The target was a bacterial DUF1499 domain-containing protein.

Target sequence: MRRTFTLILLLSFCWLTSISPAQASLFSFSGSRPTNLGLHNDRLTECPSTPNCVNSFSSDSTHAIAPLKSSNIEKAFADLKQVIESQPRTKIIESTENYLYAEFTSKLMGFVDDVEFYLDKTSKAIQVRSASRLGESDLGVNRQRIESIRTQLSENVT

Starting minibinder sequence: MKSLAERADEEVRRRKNHKAPPSVIREFREIFLELDELLADPDVPEEDRREAERALDVFLFYYLP

All structures and binding effects described here were computed, not measured in a laboratory.

## Candidate 1: F28->G

If F28->G were made, binding to the target would probably be about the same. In the binder's second helix, F28 had rested against target F29, whereas glycine only grazed target F27. Binder V58 and F59 picked up contacts with target F29 and F27, respectively, perhaps making up for the missing ring. The starting design remained the parent, the best design so far and the basis for the next edit.

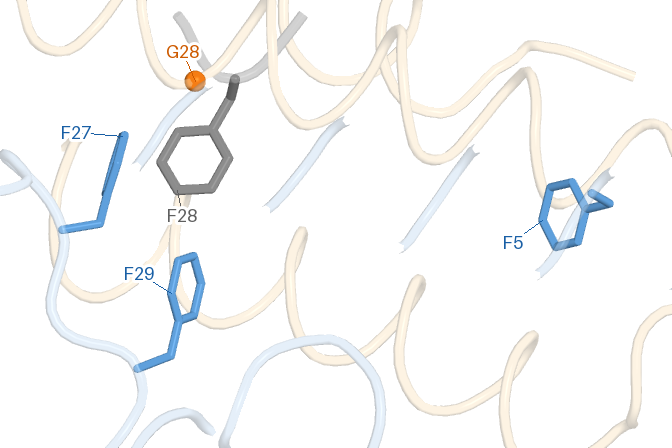
F28->G beside target F27 and F29, with the old side chain gray, the new one orange and target residues blue. In every panel, a dashed line is a polar contact in that particular model; the discussion ignores those that don't recur across predictions.

## Candidate 2: E51->D

In the E51->D variant, predicted recognition of the target was improved over the parent. From the binder's third helix, E51 had hydrogen-bonded to target S106 and the backbone of K107, L108 and M109. Aspartate, one carbon shorter, kept all but the K107 bond. Backbone NH groups make good partners for a carboxylate, and the shorter, less flexible side chain may have met this loop at a lower cost in ordering. This became the parent.

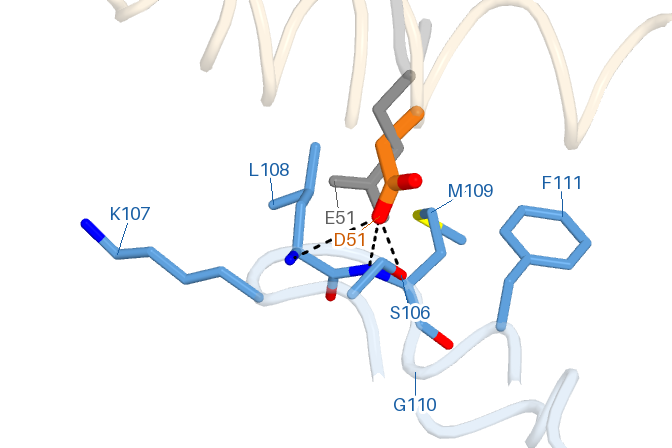
E51->D with the target stretch from S106 to F111.

## Candidate 3: E53->A + A55->V

The E53->A + A55->V edits boosted predicted affinity. In the third helix, alanine at 53 largely gave up the glutamate's contact with target L139. At 55, where alanine had reached only target M109, valine also met F29 and F111. Fuller coverage of this hydrophobic patch was a plausible source of the gain, although neither edit was tested alone. Both were carried forward.

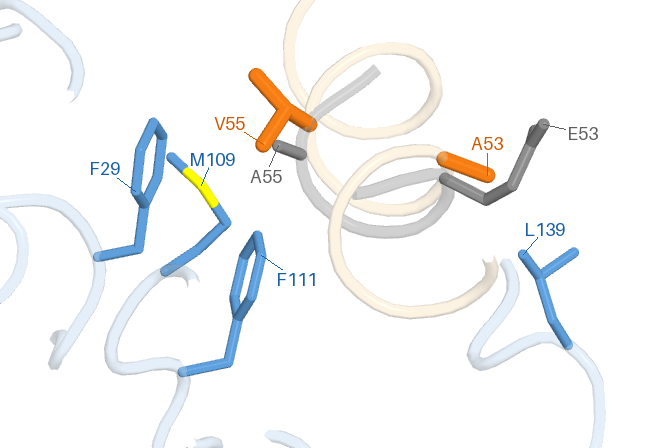
E53->A + A55->V with target F29, M109, F111 and L139.

## Candidate 4: V55->L

Consider V55->L. Relative to the parent, computed affinity was lowered. Leucine touched the same target residues as valine, F29, M109 and F111, and binder R54 gained a contact with target L139. The contacts alone did not explain the decline, but the space may have been too tight for a longer side chain. Valine stayed.

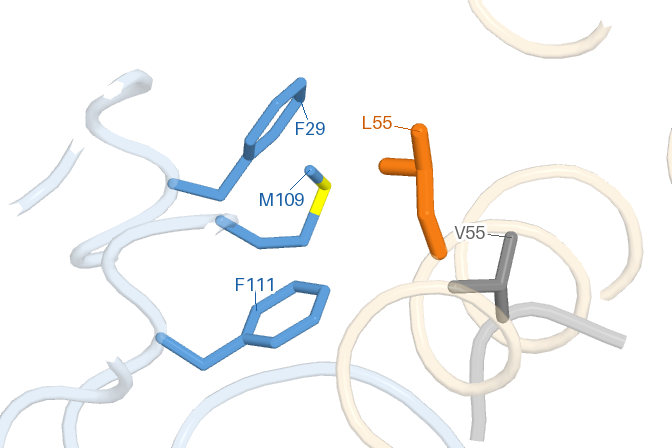
V55->L among target F29, M109 and F111.

## Candidate 5: D57->N

If D57->N were made, binding would probably be compromised. Binder D57, in the third helix, had hydrogen-bonded to the backbone of target E136 and S137, despite lying near the negative charge of E136. Asparagine removed that repulsion but lost the bonds, merely brushing target S137 and L139. The carboxylate's hold on the backbone apparently outweighed the cost of its charge, and D57 was retained.

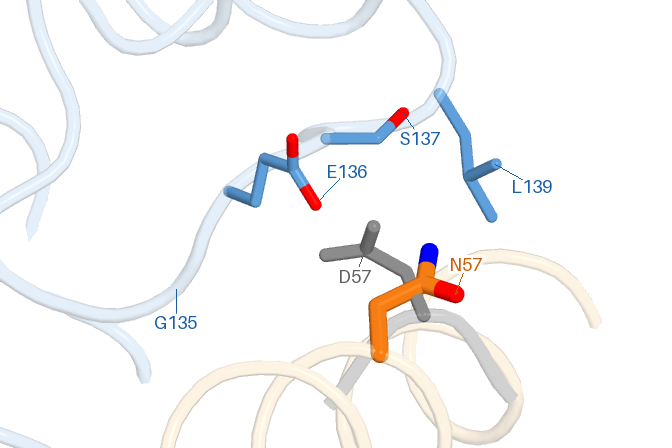
D57->N near target G135, E136, S137 and L139.

## Candidate 6: E27->P + D48->T

In the E27->P + D48->T variant, modelled recognition was far poorer than in the parent. Binder E27 had hardly touched target F13, and proline now lay against target F27, but proline tends to disrupt a helix such as this one. In the third helix, threonine lost the salt bridge from D48 to target K107 and most of the contact with L108. Either edit could have been responsible, and neither was kept.

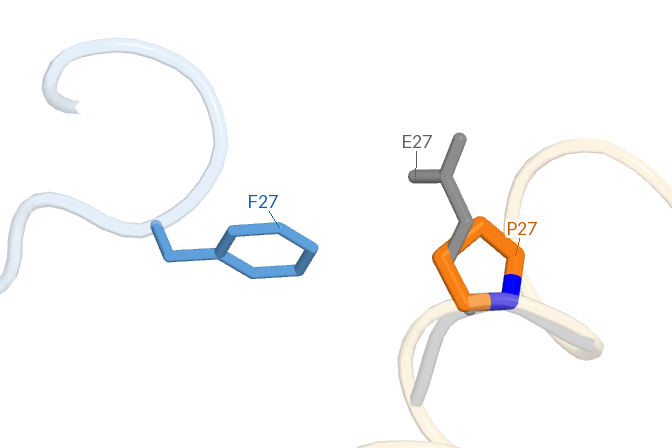
E27->P beside target F27, with the old binder laid onto the new pose.

## Candidate 7: Y62->D

The Y62->D edit left predicted affinity roughly unchanged. Near the end of the third helix, tyrosine had leaned on target G135 and hydrogen-bonded to its backbone. Aspartate kept the bond without the packing. The binder also shifted, bringing its F28 against target F29 and its D51 against target F111. The ring thus seemed dispensable, though the shift may have masked its loss. The parent kept Y62.

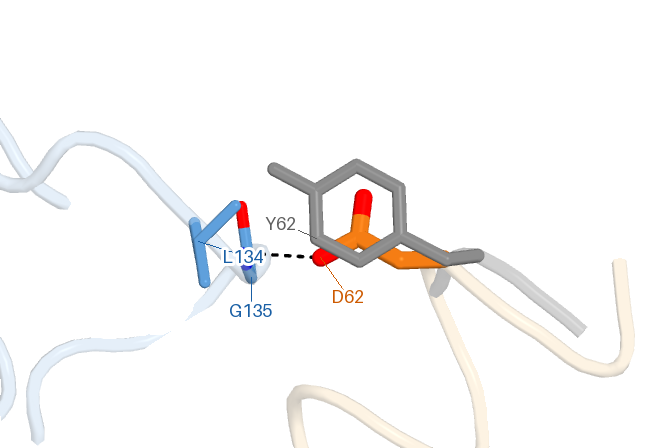
Y62->D near target L134 and G135, with the old binder laid onto the new pose.

## Candidate 8: R54->E + V55->N

Consider R54->E + V55->N. Expected affinity fell far below the parent's, and the binder could not be placed reliably. In the parent's third helix, R54 lay against target F111, formed a salt bridge with D113 and hydrogen-bonded to S132. Glutamate would have faced D113 with a like charge, while asparagine would have brought a polar amide into valine's hydrophobic patch. Both were plausible liabilities, and the pair was discarded.

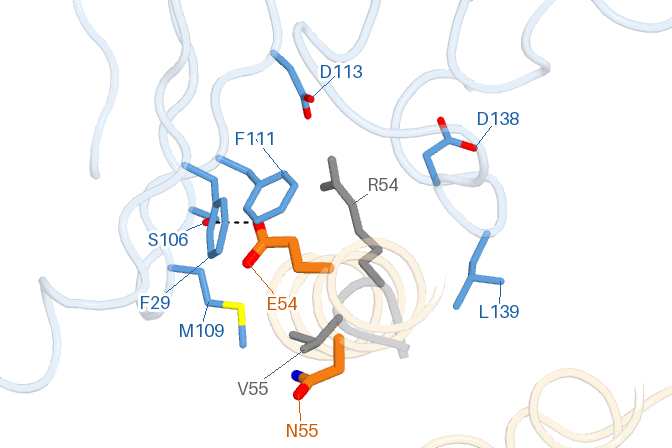
R54->E + V55->N with target F29, M109, F111 and D113.

## Candidate 9: E27->Q

If E27->Q were made, binding would probably be little affected. Glutamine traded the binder's faint contact with target F13 for packing against W15, and binder F28 gained a contact with target F27. The negative charge at binder position 27 therefore appeared to matter little. The parent stood.

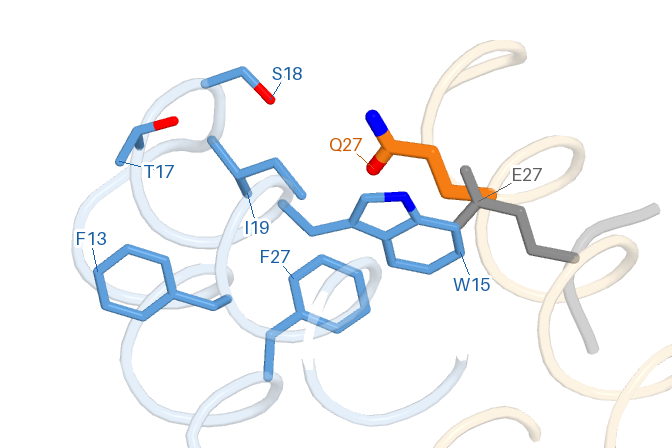
E27->Q near target F13, W15 and F27.

## Candidate 10: F28->Y + I31->L

In the F28->Y + I31->L variant, predicted recognition surpassed the parent's. By this stage, neither of these second-helix positions held a consistent contact with the target. After the edits, tyrosine and leucine both settled against target F27. An aromatic ring and a flexible aliphatic side chain are natural partners for phenylalanine, which may explain the gain, though their separate contributions were unknown. This became the parent.

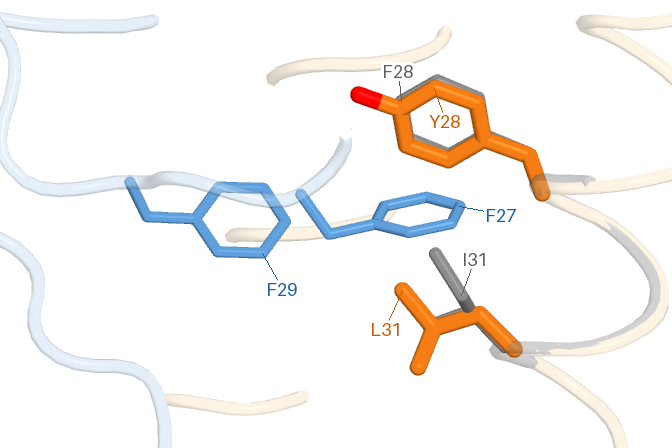
F28->Y + I31->L beside target F27 and F29, with the old binder laid onto the new pose.

## Candidate 11: Y28->I

The Y28->I edit severely compromised predicted affinity. Isoleucine still touched target F27, while binder Y62 lost its packing against target G135, changes that hardly accounted for so large a drop. Since glycine had been tolerated here in the starting design, a ring was not always required. Isoleucine's branching close to the backbone may have fitted badly, or the ring may have mattered more in this parent. Y28 stayed.

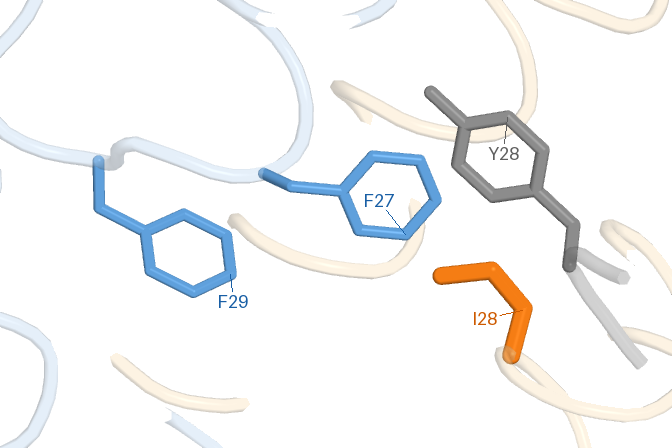
Y28->I beside target F27 and F29.

## Candidate 12: V55->A + F61->E

Consider V55->A + F61->E. Relative to the parent, computed affinity was sharply lowered. Alanine kept target F29 and M109 but no longer reached F111. Late in the third helix, F61 had covered target T50, G135 and E136, whereas glutamate only skimmed G135 and added negative charge near an acidic loop. Binder Y28 also lost target F27, and binder D51 lost its bond to the target L108 backbone. Reduced packing at both edited sites probably contributed, and neither edit was adopted.

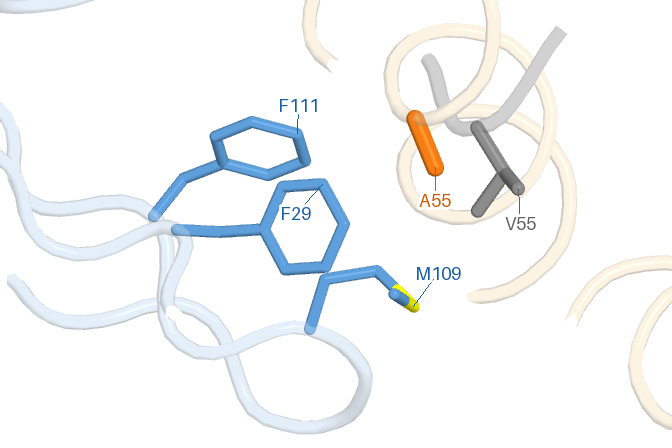
V55->A with target F29, M109 and F111.

## Candidate 13: D51->P + V58->L

If D51->P + V58->L were made, binding would probably be greatly weakened. No trustworthy binding arrangement emerged. Proline could not reproduce the aspartate's bonds to target S106 and the L108 and M109 backbone, and it risked bending the third helix. Leucine added bulk where binder V58 had nestled against target F111 and L134. The proline was the likelier culprit on chemical grounds, but it was not tested alone. The parent was unchanged.

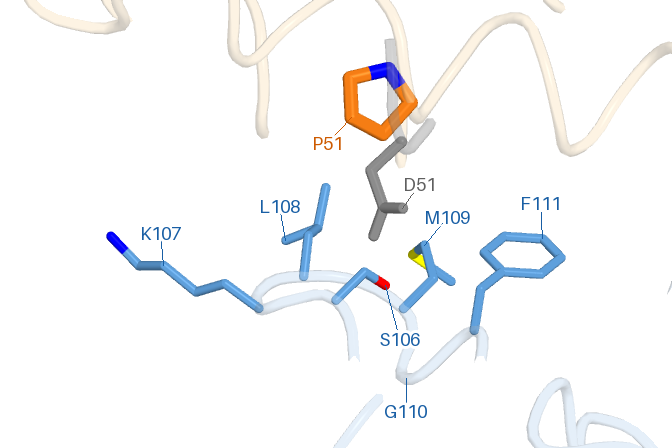
D51->P with target S106 to F111, the variant laid onto the earlier design's pose.

## Candidate 14: E27->M + D51->V

In the E27->M + D51->V variant, predicted recognition was far poorer than in the parent, and the binder's position was again uncertain. Binder E27 had made only glancing contact with target F27 and had earlier tolerated glutamine. Suspicion therefore fell mainly on valine at 51, whose side chain could offer no hydrogen bonds to target S106 or the neighbouring backbone, although methionine could not be cleared. Both edits were dropped.

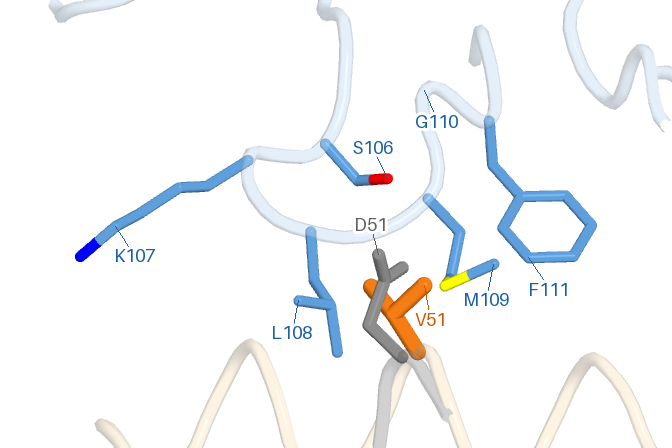
D51->V with target S106 to F111, the variant laid onto the earlier design's pose.

## Candidate 15: D51->E

The D51->E edit, which restored the starting residue, reduced predicted affinity. Glutamate kept the bonds to target S106 and the L108 and M109 backbone, and even added packing against S106. The contacts gave no clear reason for the loss, but the result agreed with candidate 2, suggesting that the shorter carboxylate fitted this loop more comfortably. D51 was retained.

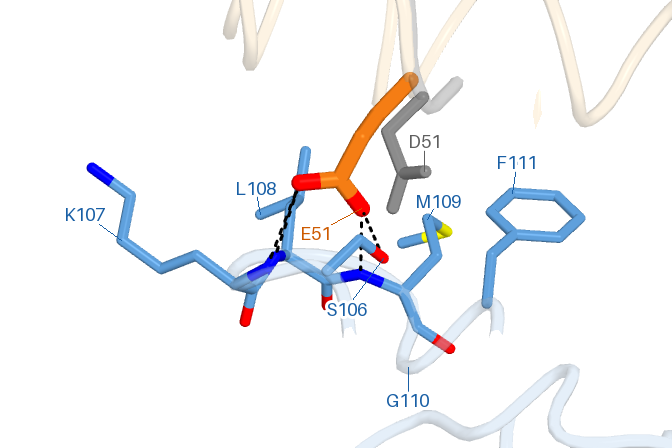
D51->E with the target stretch from S106 to F111.

## Candidate 16: R54->I + V58->E

Consider R54->I + V58->E. Expected affinity dropped steeply, and no dependable model of the complex resulted. Isoleucine could replace neither the arginine's salt bridge to target D113 nor its hydrogen bond to S132. Glutamate at 58 would have pressed a charge against hydrophobic target F111 and L134. Either mismatch might have sufficed, and the parent kept R54 and V58.

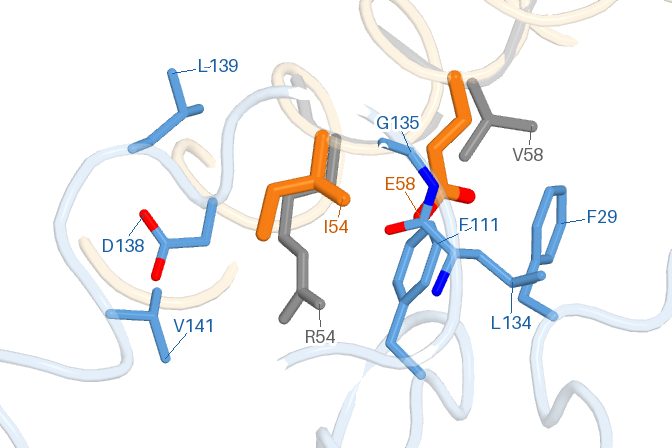
R54->I + V58->E with target F111, L134 and D138, the variant laid onto the earlier design's pose.

## Candidate 17: L31->Y

If L31->Y were made, binding would probably be impaired. Tyrosine preserved leucine's contact with target F27 and also reached M109, but the binder moved, and its Y62 lost packing against target G135. The larger ring may have won its extra contact by nudging the rest of the interface out of place. Leucine stayed.

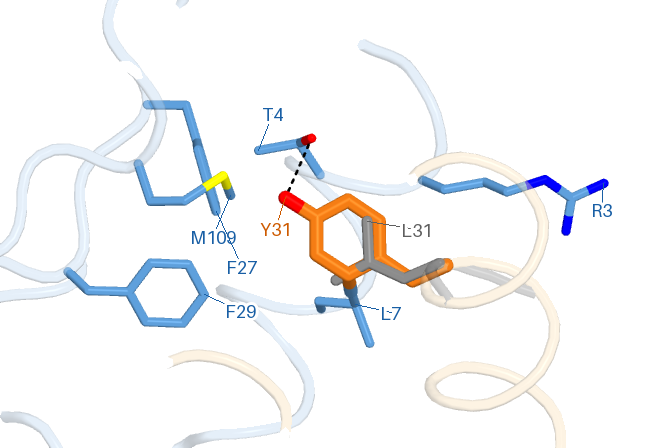
L31->Y near target F27, F29 and M109, with the old binder laid onto the new pose.

## Candidate 18: D57->N + F61->L

In the D57->N + F61->L variant, modelled recognition was poorer than in the parent. Asparagine bonded to the backbone of target S137 but no longer to that of E136. Leucine kept target G135 and E136 but fell short of T50, and binder Y62 lost its packing against G135. D57->N alone had already been unfavorable in an earlier parent, so the leucine's share remained unclear. Neither edit was kept.

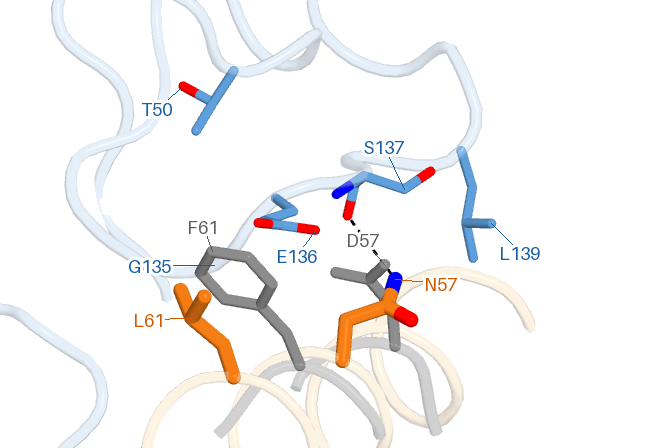
D57->N + F61->L with target T50, G135, E136 and S137.

## What the predictions favored

The best design overall was candidate 10, carrying F28->Y + I31->L + E51->D + E53->A + A55->V. Its predicted binding was far better than the starting design's, and its interface was modelled with confidence.

Final sequence: MKSLAERADEEVRRRKNHKAPPSVIREYRELFLELDELLADPDVPEEDRRDAARVLDVFLFYYLP

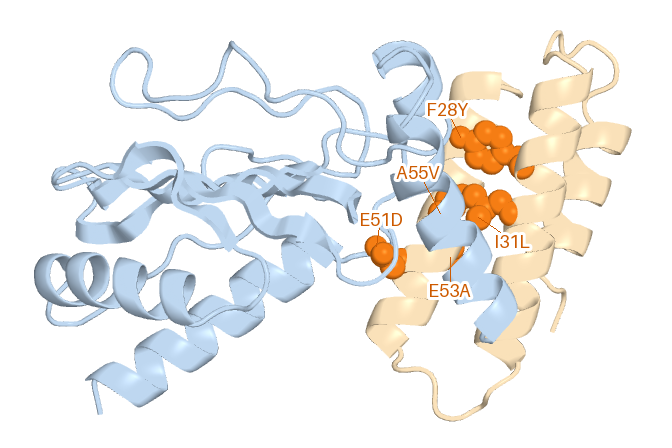
The final complex, with the target pale blue, the binder pale orange and the side chains that differ from the start as orange spheres.

The binder's third helix carried most of the interface, and there the predictions favored aspartates facing the target's loop backbones: D51 for S106, L108 and M109, and D57 for E136 and S137. Between them, binder R54 supplied a long, positive side chain for target D113 and S132. Compact hydrophobic residues suited the adjoining surface, with binder V55 against target F29, M109 and F111, and binder V58 against target F111 and L134. Binder F61 extended the cover to target T50, G135 and E136. Support for R54, V58 and F61 came only from their contacts and from paired edits.

In the second helix, the predictions favored tyrosine at 28 together with leucine at 31, both against target F27. Binder L38 and D48 also touched target L108, E47 paired with target R89, and R50 met target L139, V141 and Q144, though none of these was tested alone. Binder positions 27 and 62 tolerated glutamine and aspartate, respectively.

The single edits to avoid were isoleucine at binder position 28, tyrosine at 31, glutamate at 51, leucine at 55 and asparagine at 57. Paired edits also argued, less directly, against helix prolines, removing the charges at 51 or 54, and placing polar or charged side chains at 55, 58 or 61. Overall, the predictions favored short carboxylates at the target's loops and hydrophobic side chains just large enough to fill the space between them.